The target was 6-carboxy-5,6,7,8-tetrahydropterin synthase from Chlorobiales.

Target sequence: MRKEPVKTELCLKFEFCASHSLSVREEPHEHLWRVSVSLSGEIQHGMIVNLPDVRQAFEAVLAPLRHSFLNENPILPSDAQATPTCETLSAFLFNAFDECLTKAFKPQNPTVQLGSVEVAICEPTGFEWGSVKRTRA

Starting nanobody (VHH), numbered sequentially along the chain: EVQLVESGGGLVQPGGSLRLSCTASGMIFEIILDGWYRQAPGNQRELAATIAGDGKTGYADSVKGRFTISRDKNTVYLQMNSLKPEDTAVYYCHLVFLTRSGAWKEYWGQGTQVTVSS

Modelled complex:
């Protein structure tokens, strides 16, 4: 009996507070940043990856950004420090999450793949101004 | 398992100095970033100082020029000079590192009280 093909994505959501400035004369502004991550892969032993484990690992990727001034955060590459935006943060996080996923989780499930990372910028009260989604082509 | 042990806090007069230390023990393959965060009563926890695995540092504006972060192997230090009453807070050591398997992990210290009062 042939089973219908099914595509499965694991979606993870995070948020953190950090401040940034987009010009040297501008005072730093604090924002709430939201991060949405999608993973895909075949289900093995009932899961794509162990959700608590991958969530903990990705929280650790975000940890250096929390409560920091992004323009002076040494974990960020120079372009992200110069202009800490949804675009530059999503590029940094895509690479960091992809490396983490590849090294730590692909050995258990070689089919797992990072699909996308979306970074939204919000007011501290949570009102979302906009977002950038970086997707694997 | 990784454990972080902080020391060096205490009571000091305005203008005084303290040196905090934080020693990591356990299996650490590669340090990504160490940081010192602080939290005063009624406030959010804030990053005071950070040092990346490659030695690059970052500081909050409120401590720049007065605090110096450094690392010697598995111990990170925060030298705090010219202390002010507004520096009164619980200071937390924070470590982000890679395991041998390539996973990112983070750990927090238990916190050490710094009180600046005359």

Every structure here was predicted, and every binding outcome was inferred from those predictions rather than measured.

## Variant 1: I32V and W104F

The prediction for I32V with W104F was greatly impaired binding relative to the starting design. Binder Ile32 in CDR1 had rested against target Ile75, while Trp104 in CDR3 had covered a hydrophobic, helical patch of target Ala60, Val61 and Cys100. With both side chains reduced in size, the nanobody could not be placed reliably. Lost nonpolar packing was a plausible cause, though neither mutation could be singled out. The starting design remained the current lead.

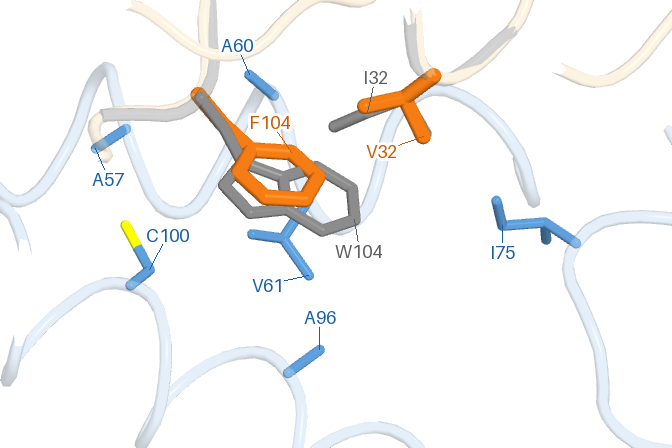
I32V and W104F overlaid on the earlier pose, with old side chains in gray, new ones in orange, and target residues including Ala60, Val61, Ile75 and Cys100 in blue. Throughout, dashed lines are the polar contacts of just the one model drawn; the description keeps to bonds found in a majority of the models.

## Variant 2: T50G

With T50G introduced, the computed verdict for binding was a large improvement. Binder Thr50 in CDR2 had sat against Pro74 in a target loop, which glycine only grazed. Binder Leu33 now reached that proline and binder Lys64 packed against target Glu72, although binder Glu106 lost contact with target Ala60. Removing the side chain may have given the loop room to settle against the nanobody. T50G was carried forward.

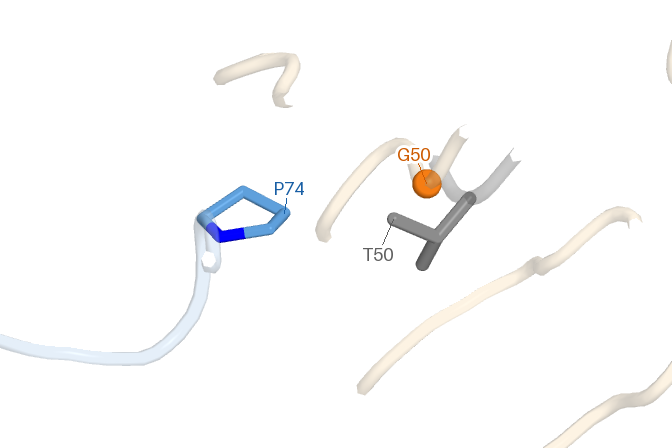
T50G beside target Pro74.

## Variant 3: G50K

When G50K was introduced, the modelled complex was much weaker. Binder Gly50 had lain just within reach of target Pro74, and with lysine there no dependable pose emerged. A long, charged side chain probably crowded a space where even threonine had fared worse than glycine. Gly50 stayed.

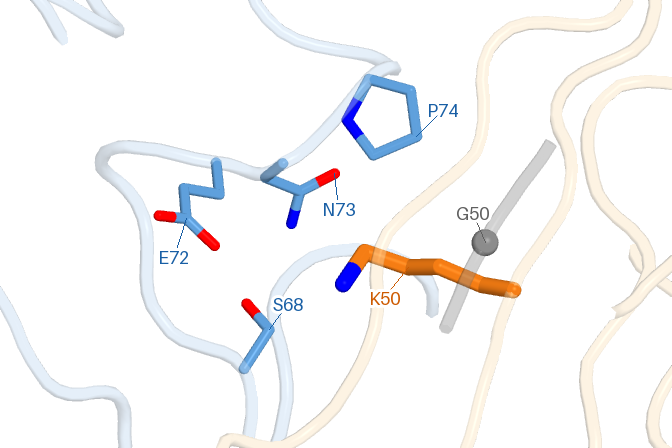
G50K with target Ser68, Glu72, Asn73 and Pro74.

## Variant 4: I51A and G102W

Against the current lead, I51A with G102W was predicted to bind far more weakly. Binder Ile51 in CDR2 had only brushed target Pro74, as Gly102 in CDR3 had brushed target Cys100, Lys103 and Ala104. The variant had no convincing bound arrangement. Tryptophan might have crowded the target helix, or alanine might have left CDR2 less well supported, but such light contacts did not settle the cause. Both mutations were dropped.

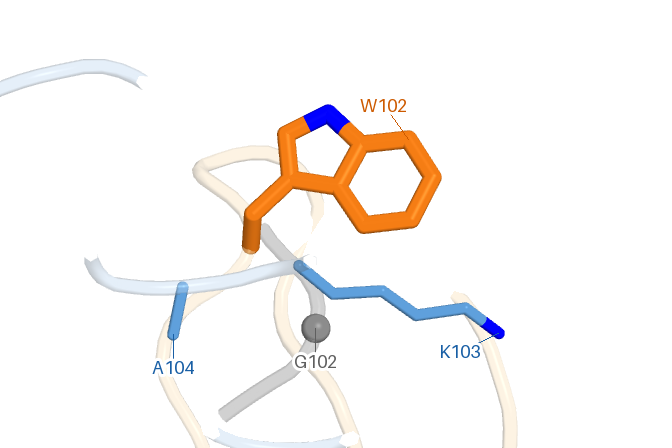
G102W near target Lys103 and Ala104.

## Variant 5: V96H and W104Y

When V96H and W104Y entered the current lead, predicted binding was greatly weakened. In CDR3, His96 kept valine's contact with target Pro64 and added Ala63, and Tyr104 met target Ala60, Val61 and Cys100 as tryptophan had. Binder Gln44 gained a hydrogen bond to target His67. However, binder Tyr37 lost its hydrogen bond to the backbone of target Arg66, and binder His94 and Glu106 came away from target Ala63. The more polar replacements may have suited this nonpolar surface poorly and disturbed their neighbors. Neither was kept.

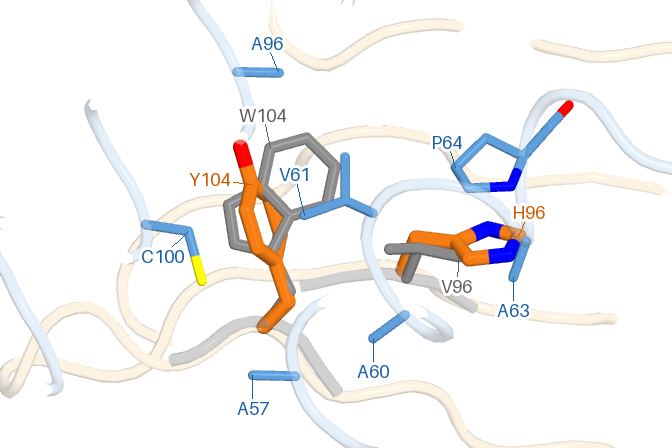
V96H and W104Y against target Ala60, Val61, Ala63, Pro64 and Cys100.

## Variant 6: E106K

Modelling of E106K gave severely impaired binding. Binder Glu106 in CDR3 had leaned on target Ala63, whereas the lysine variant found no trustworthy placement. The charge reversal may have mattered, but a contact with alanine did not explain so large a loss. Glutamate was retained.

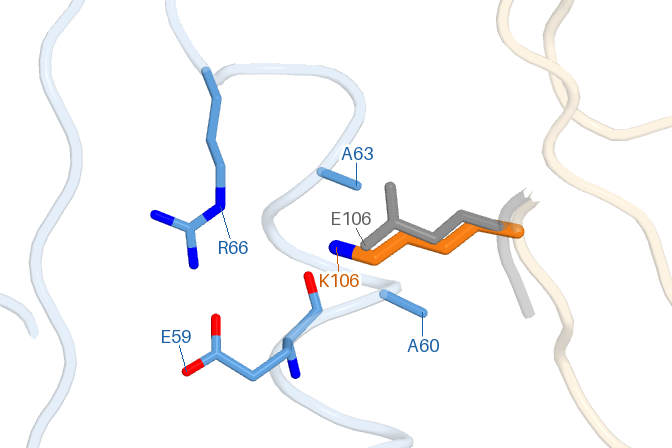
E106K overlaid on the earlier pose, near target Glu59, Ala60, Ala63 and Arg66.

## Variant 7: K56R

For K56R, the predicted verdict on binding was essentially no change. Binder Lys56 in CDR2 had lain against target Pro74. Arginine preserved that contact and hydrogen-bonded to the backbone of target Pro74 and Leu76. Such bonds compete with water, which could explain why they brought no clear benefit. The current lead kept Lys56.

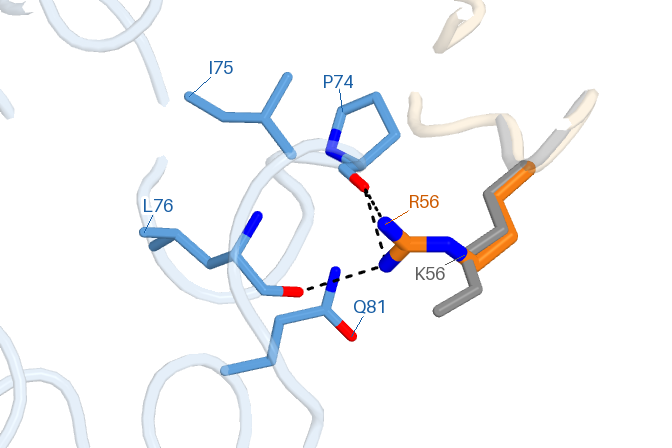
K56R with target Pro74, Ile75, Leu76 and Gln81.

## Variant 8: I32F and V96I

With I32F and V96I in place, the computed complex was far weaker. Binder Ile32 had been at the fringe of target Ile75, and binder Val96 had fitted against target Pro64. No reliable binding mode remained after both were enlarged. Since both stayed hydrophobic, a poor steric fit at one or both sites seemed likely. The pair was discarded.

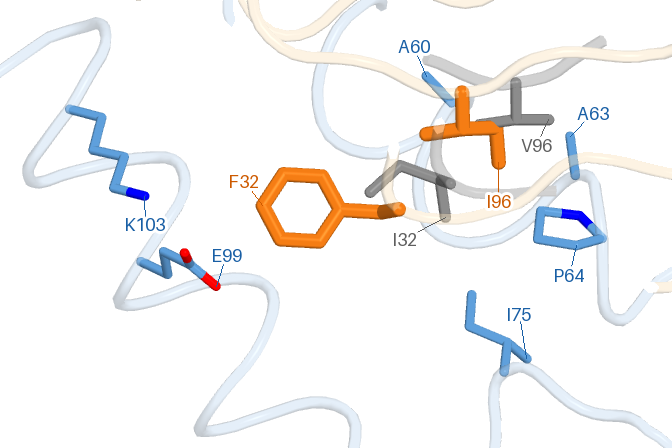
I32F and V96I with target residues including Ala60, Ala63, Pro64 and Ile75.

## Variant 9: G102A and K105D

Compared with the current lead, G102A with K105D was about equivalent in predicted binding. Both CDR3 positions had made only glancing contacts. Binder Ala102 now rested on target Lys103, and binder Asp105 hydrogen-bonded to target Gln56, where lysine had skimmed target Ala60. Binder Glu106 lost its packing against target Ala63, perhaps offsetting those gains. Neither mutation was adopted.

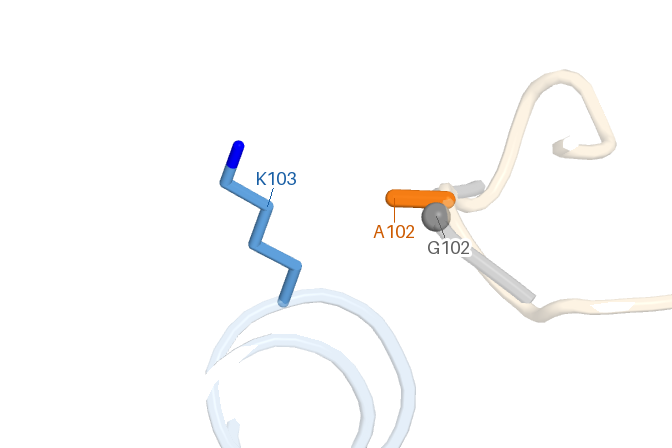
G102A beside target Lys103.

## Variant 10: W104I

Introducing W104I into the current lead sharply weakened modelled binding. Binder Trp104 had spanned target Ala60, Val61 and Cys100, and with isoleucine the nanobody's position became uncertain. This single mutation suggested that hydrophobicity alone was insufficient and that the patch needed the broad indole ring, consistent with the earlier variants containing phenylalanine or tyrosine there. Trp104 stayed.

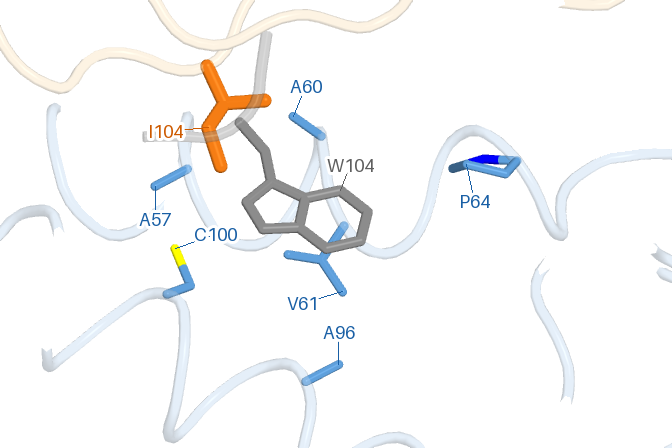
W104I among target Ala57, Ala60, Val61, Pro64, Ala96 and Cys100.

## Variant 11: A103T

The prediction for A103T was improved binding. Binder Ala103 in CDR3 had scarcely reached target Ala104, while threonine packed against target Ala57. Neighboring binder Trp104 exchanged its contact with target Cys100 for one with Pro64, and binder Asp61 came near the like-charged target Glu27. The slightly larger, branched side chain may have filled the edge of the helical patch well enough to outweigh that repulsion. A103T joined T50G in the current lead.

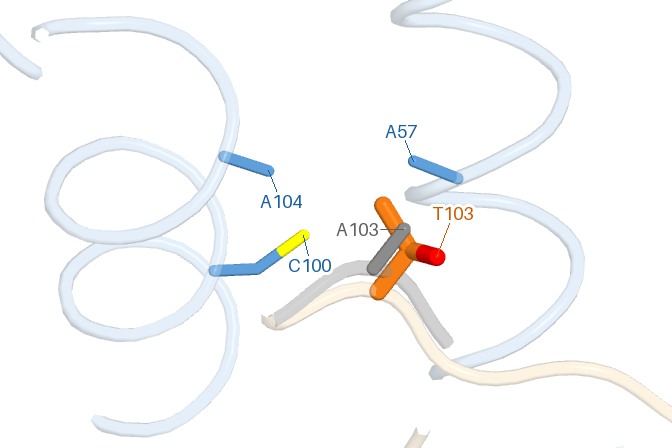
A103T with target Ala57, Cys100 and Ala104.

## Variant 12: L33E

With L33E introduced, the computed verdict for binding was severe impairment. Binder Leu33 in CDR1 had nestled among target Pro64, Pro74 and Ile75, and the glutamate variant yielded no credible pose. Those nonpolar side chains offered a carboxylate no partner, so burying the charge was probably costly. The mutation was not kept.

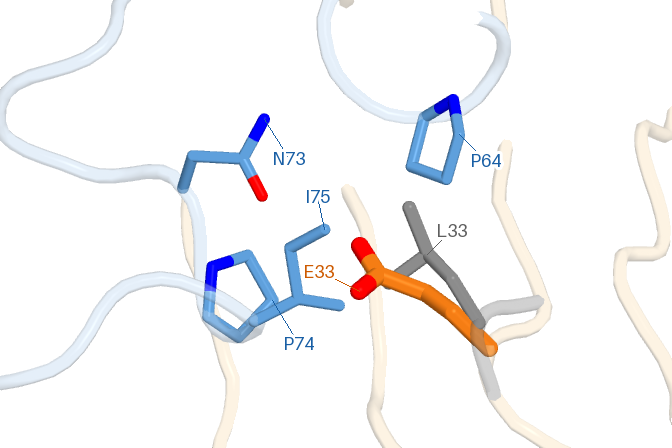
L33E overlaid on the earlier pose, with target Pro64, Asn73, Pro74 and Ile75.

## Variant 13: L33Y and G50T

When L33Y and G50T were introduced, the predicted complex was much weaker. Binder Tyr33 held on to target Pro64 but lost leucine's contacts with Pro74 and Ile75, while the restored binder Thr50 again pressed on Pro74. Binder Trp104 regained target Cys100, but binder Gln44 left target His67. Binder Asp61 moved from target Glu27 and Pro28 toward another like charge, Glu72. Threonine had already fared far worse than glycine at this site, so the loss could not be pinned on tyrosine. Both mutations were dropped.

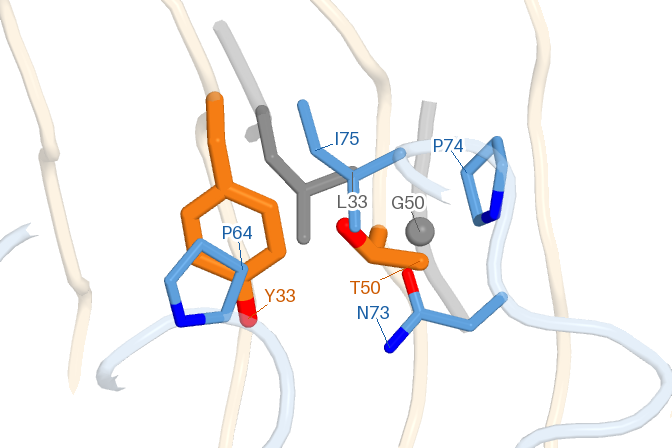
L33Y and G50T beside target Pro64, Asn73, Pro74 and Ile75.

## Variant 14: L33F and L98K

Against the current lead, L33F with L98K was predicted to bind more strongly. Binder Phe33 lay against target Pro64 and Pro74, giving up leucine's contact with Ile75. In CDR3, Leu98 had made no consistent contact, whereas Lys98 formed a salt bridge with target Glu99, albeit near the positive target Lys103. Ring packing against proline and the new ion pair could each have helped, but their shares were not separated.

Elsewhere, binder Trp104 and Glu106 recovered target Cys100 and Ala60, respectively, and binder Asp61 drew away from target Glu27. Binder Tyr37 lost its hydrogen bond to the backbone of target Arg66, and binder Gln44 its packing against target His67. Both mutations were carried forward.

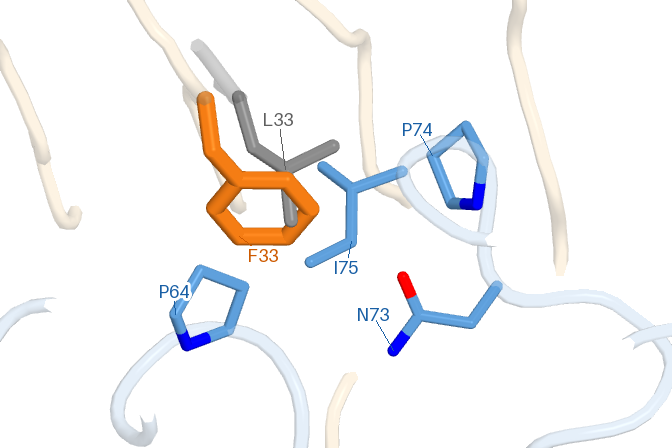
L33F with target Pro64, Asn73, Pro74 and Ile75.

## Variant 15: Y59R

When Y59R entered the current lead, predicted binding was left essentially unchanged. Binder Tyr59 in CDR2 had made marginal contact with target Glu72, and arginine only brushed target Phe69 and Glu72, forming no salt bridge. Binder Glu106 slipped off target Ala63. Position 59 seemed too peripheral for the added charge to help, and tyrosine was retained.

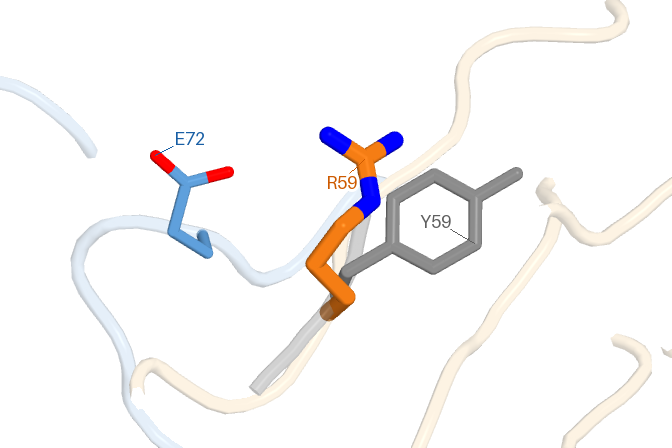
Y59R near target Glu72.

## Variant 16: F33H

Modelling of F33H gave roughly unaltered binding. Binder His33 kept phenylalanine's contacts with target Pro64 and Pro74 and also reached Ile75. A smaller, more polar ring apparently served about as well against the prolines. The current lead kept Phe33.

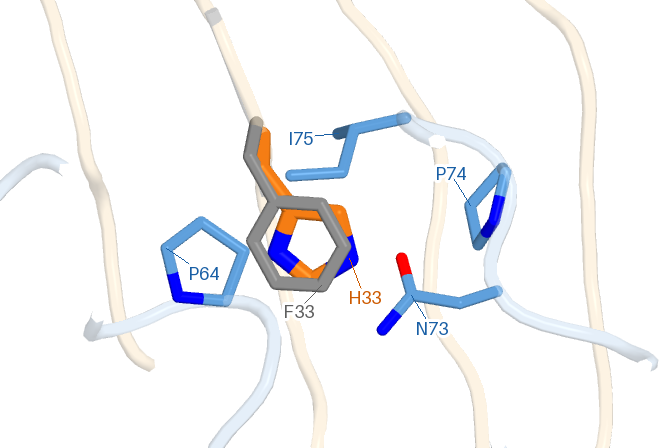
F33H among target Pro64, Asn73, Pro74 and Ile75.

## Final design

The best design overall was variant 14, which carried L33F, T50G, L98K and A103T and was predicted to bind far better than the starting nanobody, with a confidently modelled interface.

Final sequence: EVQLVESGGGLVQPGGSLRLSCTASGMIFEIIFDGWYRQAPGNQRELAAGIAGDGKTGYADSVKGRFTISRDKNTVYLQMNSLKPEDTAVYYCHLVFKTRSGTWKEYWGQGTQVTVSS

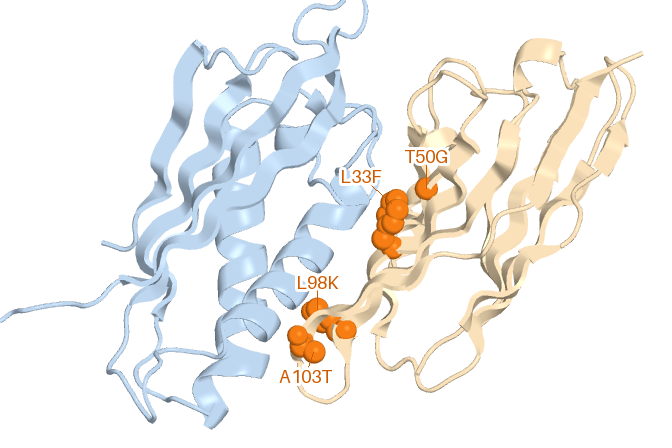
The whole final complex, with the target in pale blue, the binder in pale orange, and side chains that differ from the start as orange spheres.

## What the predictions favored

The favored interface covered the target's nonpolar helical patch with CDR3. Binder Trp104 lay on target Ala60, Val61 and Cys100, binder Val96 on target Pro64, and binder His94 and Glu106 on target Ala63. Threonine helped at binder position 103, and Lys98, introduced together with Phe33, paired with target Glu99.

Around target Pro74, the predictions favored glycine at binder position 50 and an uncharged side chain able to reach both target prolines at position 33, such as phenylalanine, histidine or leucine. Binder Ala52 also met Pro74. Framework residues, never varied, supplied polar contacts: binder Gln44 to target Glu30, the backbone of binder Leu47 to that of target His67, and binder Lys64 to target Glu72.

Extra hydrogen bonds from binder positions 56 and 105 came with no net predicted gain. The binder changes most clearly disfavored were threonine or lysine at 50, glutamate at 33, lysine at 106 and isoleucine at 104, and every variant that gave up Trp104 fared far worse.